# Substitutions in a minibinder for ribosomal protein L17

The target was 50S ribosomal protein L17 from Mycoplasmatota, a component of the large ribosomal subunit. The site lay on a set of its strands and an adjoining loop, where hydrophobic side chains sat among charged ones. The binder was a helical minibinder of 93 residues. All structures and binding effects described here were computed, and none were measured.

Target sequence: MSYVNKKGKTTSTRLMIIRQQLSDCLSYNEITTTLTKAKETQKHLEKLITSAKDNTIVNKRRAKAQLLNTQVGTADQLVAHLFSKVAPVFKDRHGGYTRVIKLGARMGDATEMAILQFVDKVPKFAVKKAKKVEKTSTPKVEVKSTKPAASTEQSVK

Starting binder sequence: NRELRRMIRQLKRMLEYAKALEDPDQDVIRQLKIVIFHLQQLDAAGGGHGHRRYRRMIARKIRRLIRLMQRGPYPEYRRQIRQLRRMIRYLEQ

Co-folded model of the target and the binder:
């Protein structure tokens, strides 16, 4: 099946799959995938966490270049989560931030499956909630109703 | 399959409960995830009378989960163990 397995296309497809899985790990704190993909994504995820310990513009750009939007967040939100919530959990570790748990063969093609997860408890990714339950009534109302707040905020500076 | 989906929901609730304990048992959590994964595979395949060997494999994994729950000082798994034994009986029919 040479048309399915072109080198250039296969390489680009692998990178996209890795980026998608990295983003999903940050969104959901774990992913289920094939054992091969879990191990490959693990390498990229651990490098990403290591670089995120040093909060620089360069490292943020590198992280954003590797991440995609997910069903629950944008790449920008995932970068913020990575640097503010994920990397601090592993501040004192030097590698080994994740583990791969073998699940066994899936039904159908019997491909070996695995879970890629963090070794420590990482805060769940969450989009910041406004003070309302729905989030559709935006903080714009809050900003308007507190118009003199600009002076209060500025006085602190 | 309504029964399989009900069992998966119960296991997901057990997983959240196990994660919320003050000192979570990572072996229990890991085994819960393994059982959920295989039940989801069975549900996706139709979950019928076929797959008898696969259903028995899942039952063995549930028995391991019960043993992990019983070895710790957590009597709070008593209700969950009762539910898990019911799941084994369903799978081994």
């Amino acid at each position: 099946m040479s048309y399915v397995n072109k080198k250039g296309k296969t390489t680009s497809t692998r990178l996209m799959i890795i980026r998608q899985q990295l983003s999903d790990c940050l969104s959901y704190n774990e992913i289920t995938t094939t054992l091969t993909k879990a191990k490959e994504t693990q390498k990229h995820l651990e490098k990403l966490i290591t670089s995120a310990k040093d909060n620089t513009i360069v490292n943020k750009r590198r992280a954003k270049a590797q991440l995609l939007n997910t069903q629950v967040g944008t790449a920008d939100q995932l970068v913020a989560h990575l640097f503010s919530k994920v990397a601090p959990v592993f501040k004192d570790r030097h590698g080994g931030y994740t583990r791969v748990i073998k699940l066994g063969a899936r039904m159908g093609d019997a491909t070996e499956m695995a879970i890629l997860q963090f070794v420590d408890k990482v805060p769940k990714f969450a989009v910041k909630k406004a003070k309302k339950v729905e989030k559709t009534s935006t903080p714009k109302v809050e900003v308007k109703s507190t118009k003199p707040a600009a002076s209060t905020e500025q006085s602190v500076k | 399959n309504r029964e399989l989906r009900r069992m998966i929901r119960q296991l997901k609730r057990m997983l959240e409960y196990a994660k919320a304990l003050e000192d979570p048992d990572q072996d229990v959590i890991r085994q819960l995830k393994i059982v959920i994964f295989h039940l989801q595979q069975l549900d996706a395949a139709g979950g019928g009378h076929g797959h008898r060997r696969y259903r028995r494999m899942i039952a063995r994994k549930i028995r391991r989960l019960i043993r992990l729950m019983q070895r710790g000082p957590y009597p709070e798994y008593r209700r969950q163990i009762r539910q898990l034994r019911r799941m084994i009986r369903y799978l081994e029919q």

The binder met the site mainly through its second helix. Along that helix, Arg30 and Lys33 faced target Ile101 and Ile115, Ile34 and Phe37 rested on target Leu103, and His38 and Gln41 made hydrogen bonds to the target backbone. Binder Ala45, His51 and Tyr54 gathered around Met107 in the target's loop. Each step made one substitution in the template, meaning the best design so far, and was judged against it.

## Step 1: Gln26Met

Binder Gln26, in the second helix, had no persistent contact with the target when it was replaced by methionine. Predicted binding was essentially unchanged. Methionine found no lasting partner either, so the more hydrophobic side chain apparently had nothing to bury itself against. The template kept glutamine.

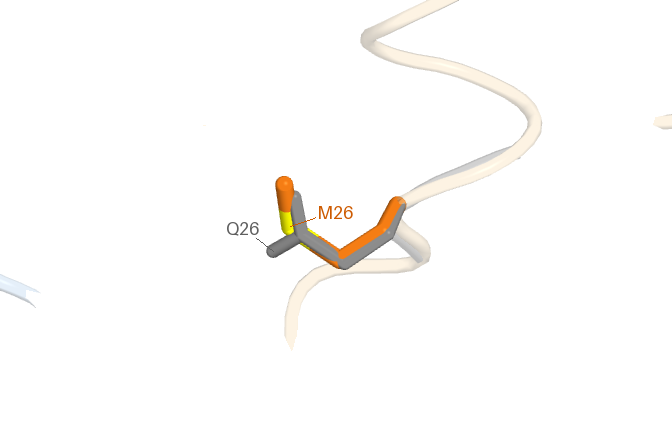
Gln26Met, with the old side chain in gray and the new one in orange; target residues, blue in the close-ups, were too distant to be drawn here. The close-ups each come from a single predicted structure, whose polar contacts are dashed; the text goes by what most predictions agree on, which may be fewer bonds.

## Step 2: His38Trp

His38, in the binder's second helix, was hydrogen-bonded to the backbone of target Leu103. Substituting tryptophan was strongly disfavored by the calculation. The variant could not be placed reliably on the target, so its contacts were unknown. A backbone hydrogen bond demands a particular distance and angle, and the much larger indole probably could not meet them in the space histidine had occupied. His38 stayed.

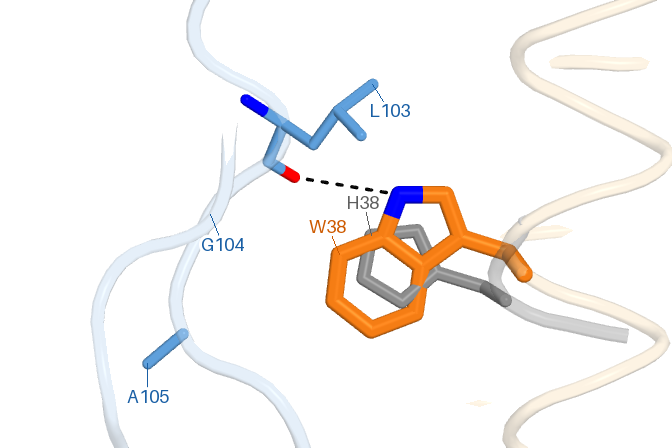
His38Trp beside target Leu103, Gly104 and Ala105.

## Step 3: Glu16Pro

Glu16 sat in the binder's first helix and only grazed target Lys124. With proline in its place, the design was neither a better nor a poorer predicted binder. Proline made no consistent target contact, which suggested that this position contributed little to the interface. Since proline tends to disrupt helices, the result was no assurance that the fold would tolerate it. The substitution was not carried forward.

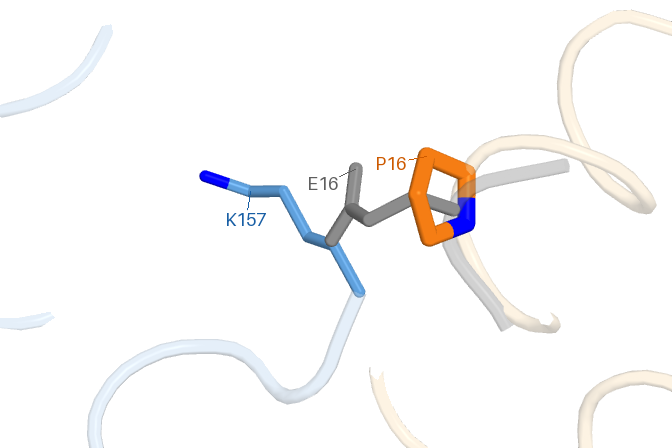
Glu16Pro, shown with target Lys157.

## Step 4: Gln41Tyr

Binder Gln41 lay against target Arg106 and Met107 and formed a hydrogen bond with the Met107 backbone. The tyrosine variant was predicted to bind more weakly. Its ring still touched both residues, but the hydrogen bond was gone, the binder had shifted, and binder Ala45 had lost contact with Met107. The larger side chain probably fitted poorly against the loop and lacked the amide that had suited its backbone. Glutamine was retained.

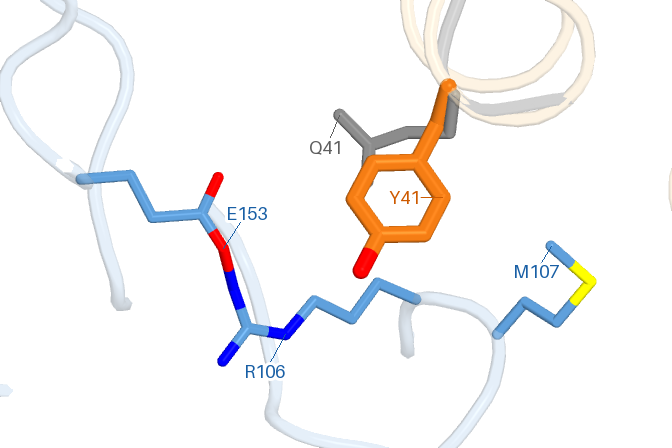
Gln41Tyr with target Arg106, Met107 and Glu153.

## Step 5: Gln41Arg

The same glutamine, with its contacts to target Arg106 and Met107, was next exchanged for arginine. This gave a far poorer predicted binder, for which no dependable binding arrangement emerged. Like tyrosine, arginine may have been too large for the position, and it would also have brought a positive charge close to target Arg106. The template was left as it was.

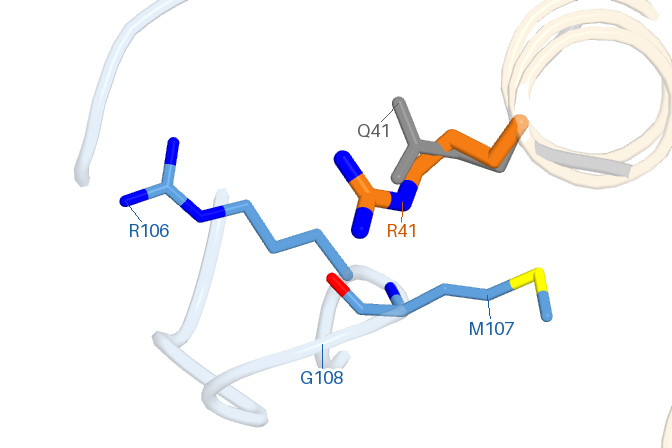
Gln41Arg near target Arg106, Met107 and Gly108.

## Step 6: Arg30Glu

Binder Arg30 rested on target Ile101, with its positive charge close to that of target Arg99. When it became glutamate, the modelled interface improved. The new side chain preserved the contact with Ile101 and removed the pairing of like charges. No salt bridge to Arg99 appeared, so relief of repulsion was the likeliest source of the gain. This variant became the template.

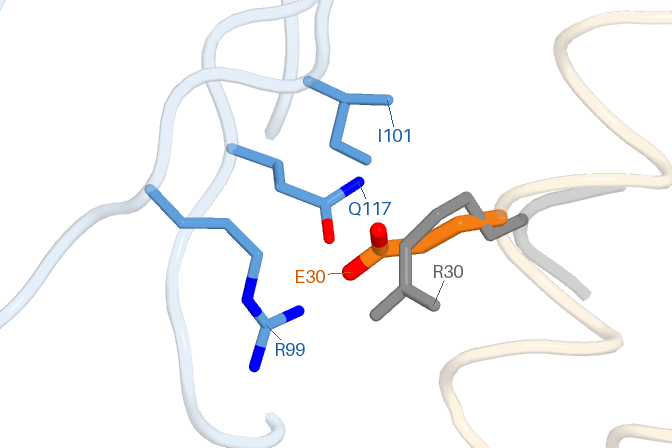
Arg30Glu with target Arg99, Ile101 and Gln117.

## Step 7: His51Asn

His51, in the loop after the binder's second helix, touched target Met107. Changing it to asparagine made no appreciable difference to predicted binding. The binder settled into a somewhat different position, but asparagine still reached Met107, so the contact did not appear to need a ring. Histidine remained in the template.

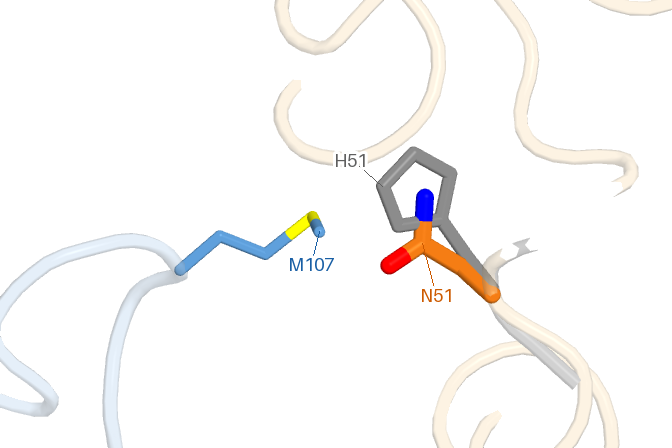
His51Asn next to target Met107.

## Step 8: Phe37Leu

In the current template, binder Phe37 projected from the middle of the second helix onto target Thr32, Leu103 and Met113. Leucine at this position was predicted to bind far more weakly, and the calculation could not settle on a trustworthy complex. Leucine is hydrophobic too, but it is smaller and branched, and it probably could not cover the surface that the flat aromatic ring had spanned. Phenylalanine was kept.

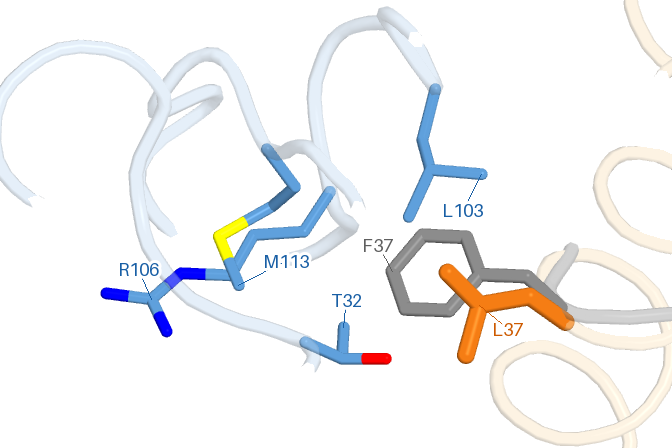
Phe37Leu among target Thr32, Leu103, Arg106 and Met113.

## Step 9: Lys33Tyr

Binder Lys33 formed a salt bridge with the target's Glu30 and lay against target Ile115. Its replacement by tyrosine was strongly favored by the calculation. The binder shifted, and tyrosine made hydrogen bonds to target Glu30 and Gln117 while contacting both Ile101 and Ile115. The ring probably covered the isoleucines better than a flexible lysine could, with the hydroxyl serving the polar residues beside them. Together these seemed to more than repay the lost salt bridge. The template now carried Arg30Glu and Lys33Tyr.

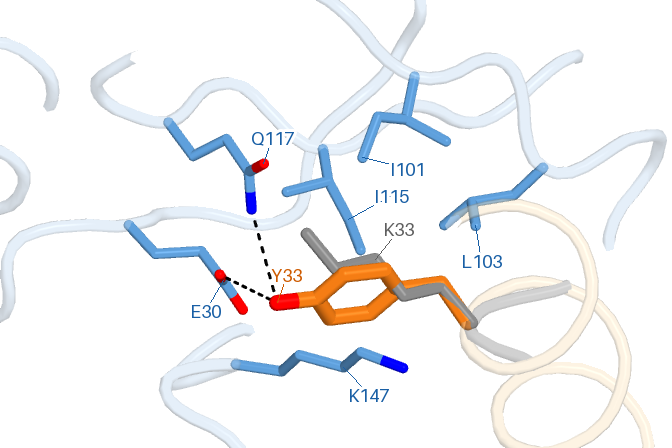
Lys33Tyr with target Glu30, Ile101, Leu103, Ile115, Gln117 and Lys147.

## Step 10: Tyr54Phe

Tyr54, in the binder's third helix, leaned on target Met107. Removing its hydroxyl by substituting phenylalanine left the modelled interface about as good as before. The ring maintained the contact with Met107, which implied that the hydroxyl added little here. The template kept tyrosine.

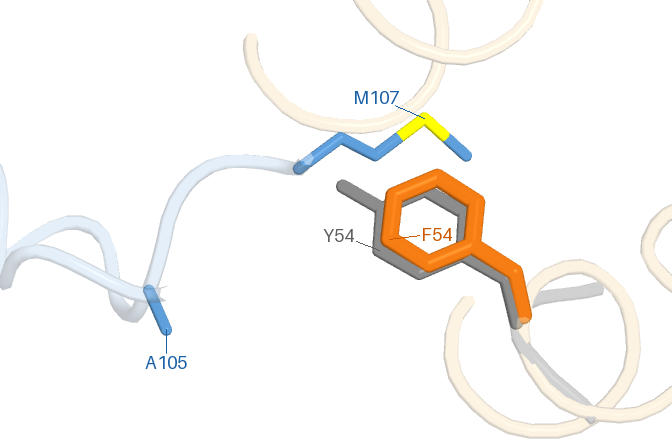
Tyr54Phe beside target Ala105 and Met107.

## Step 11: Phe37Leu in the Tyr33 template

With Tyr33 present, binder Phe37 touched target Leu103, Arg106 and Met113, and leucine was tried again in this setting. Once more it was a much poorer predicted binder. This time the contacts could be read: leucine held on to Leu103 but reached neither Arg106 nor Met113. That supported the inference that it covered too little of the patch, and Tyr33 did not make up for the loss. The substitution was dropped.

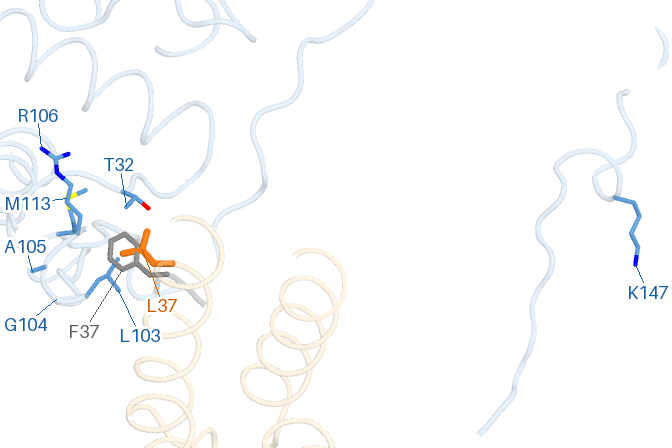
Phe37Leu with target Thr32, Leu103, Gly104, Ala105, Arg106, Met113 and Lys147.

## Step 12: Leu42Met

Leu42, in the binder's second helix, made only glancing contact with target Met107. The calculation showed no real preference between it and methionine. The new side chain was just as marginal to Met107, so exchanging one hydrophobic residue for another probably changed little at this edge of the interface. Leucine stayed.

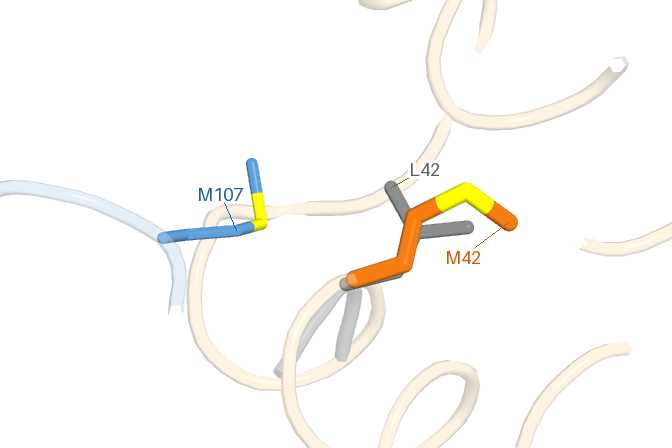
Leu42Met near target Met107.

## Step 13: Phe37Val

Binder Phe37, still spanning target Leu103, Arg106 and Met113, was changed to valine. The modelled interface deteriorated sharply. Valine touched only Leu103, and the binder moved. Binder Tyr33 lost its hydrogen bond to target Glu30, and binder Gln41 no longer lay against Met107. As with leucine, the side chain seemed too small, and the losses on either side suggested that the ring also helped seat the helix. The template was unchanged.

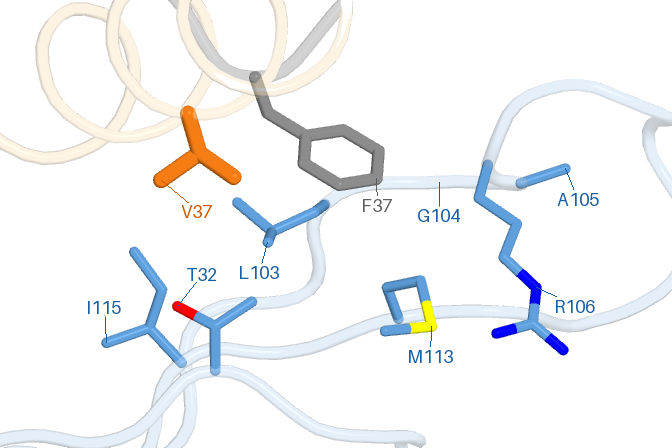
Phe37Val with target Thr32, Leu103, Gly104, Ala105, Arg106, Met113 and Ile115.

## Step 14: Gln26Thr

Binder Gln26 had been free of the target at the start, but in this template it rested against target Arg99. Threonine in its place was disfavored by the calculation. It made no stable target contact, probably because it was too short to reach Arg99, and its branched side chain is also less suited to a helix. The neutral result for methionine came from a template without this contact, so the two findings did not conflict. Gln26 was retained.

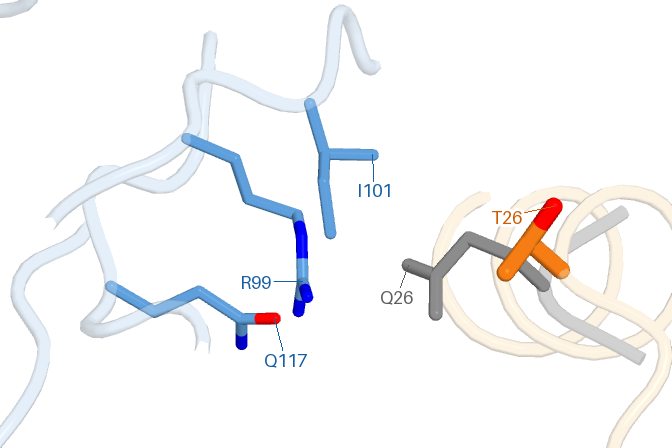
Gln26Thr with target Arg99, Ile101 and Gln117.

## Step 15: Phe37Tyr

Here a hydroxyl was added to binder Phe37, the ring that contacted target Leu103, Arg106 and Met113. The tyrosine variant was predicted to bind about as tightly as the template. It kept Leu103 and Met113 and touched Thr32 in place of Arg106, consistent with a need for an aromatic ring. Binder Gln41, however, lost its contacts with target Arg106 and Met107, including the backbone hydrogen bond. The contacts did not explain why this cost so little, but it cautioned against blaming the earlier Gln41 results on that bond alone. Phenylalanine remained.

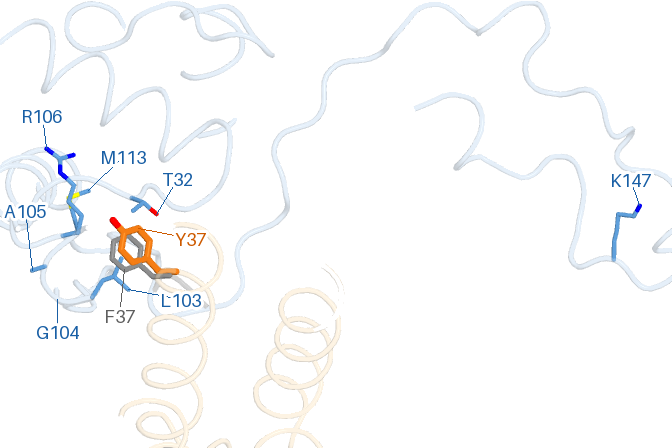
Phe37Tyr with target Thr32, Leu103, Gly104, Ala105, Arg106, Met113 and Lys147.

## Step 16: Ile34Leu

Ile34, in the binder's second helix, sat against target Leu103. Swapping it for leucine had little effect on predicted binding. Leucine made the same contact, suggesting that either isomer could serve. Binder Tyr33 lost its hydrogen bond to target Glu30 and binder Gln41 its contact with Arg106, so neither interaction appeared indispensable. The template kept isoleucine.

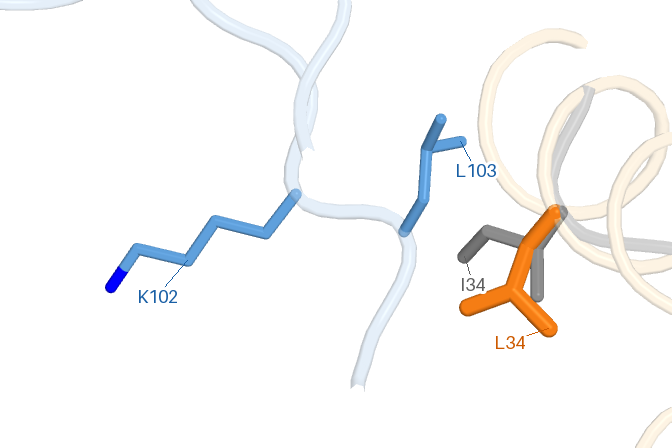
Ile34Leu beside target Lys102 and Leu103.

## The final design

The best design carried Arg30Glu and Lys33Tyr. It was a far better predicted binder than the starting design, and its interface was modelled with confidence.

Final binder sequence: NRELRRMIRQLKRMLEYAKALEDPDQDVIEQLYIVIFHLQQLDAAGGGHGHRRYRRMIARKIRRLIRLMQRGPYPEYRRQIRQLRRMIRYLEQ

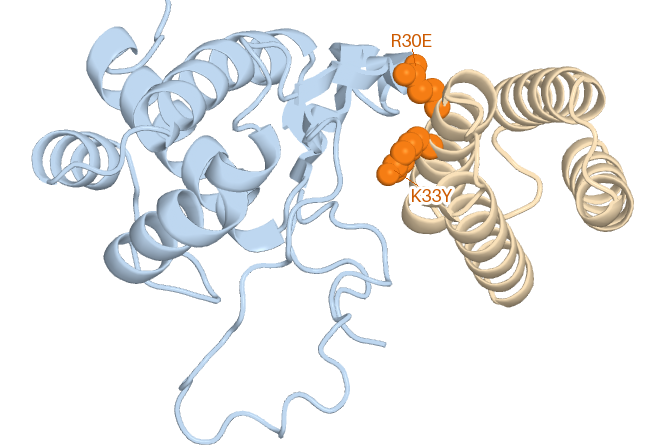
The final complex, with the target in pale blue, the binder in pale orange and the side chains of Arg30Glu and Lys33Tyr as orange spheres.

## What the target wanted from a binder

The predictions favored a helix that laid aromatic side chains across the target's strands. At binder position 37, phenylalanine or tyrosine covered target Leu103 and Met113, whereas leucine and valine were heavily penalized. At position 33, tyrosine was much preferred to lysine, pairing a ring for target Ile101 and Ile115 with a hydroxyl for target Glu30 and Gln117. Position 34 accepted isoleucine or leucine against Leu103.

Around this core, the calculation favored polar residues of suitable size and charge. Near target Arg99, it preferred glutamate to arginine at binder position 30, and glutamine to the shorter threonine at position 26. Binder His38 and Gln41, which bonded to the target backbone, were best left in place, since every larger replacement tried was disfavored. Binder positions 42, 51 and 54, around target Met107, tolerated modest substitutions without predicted gain. The main things to avoid were a small aliphatic residue at position 37, extra bulk against the target backbone, and positive charge beside the target's arginines.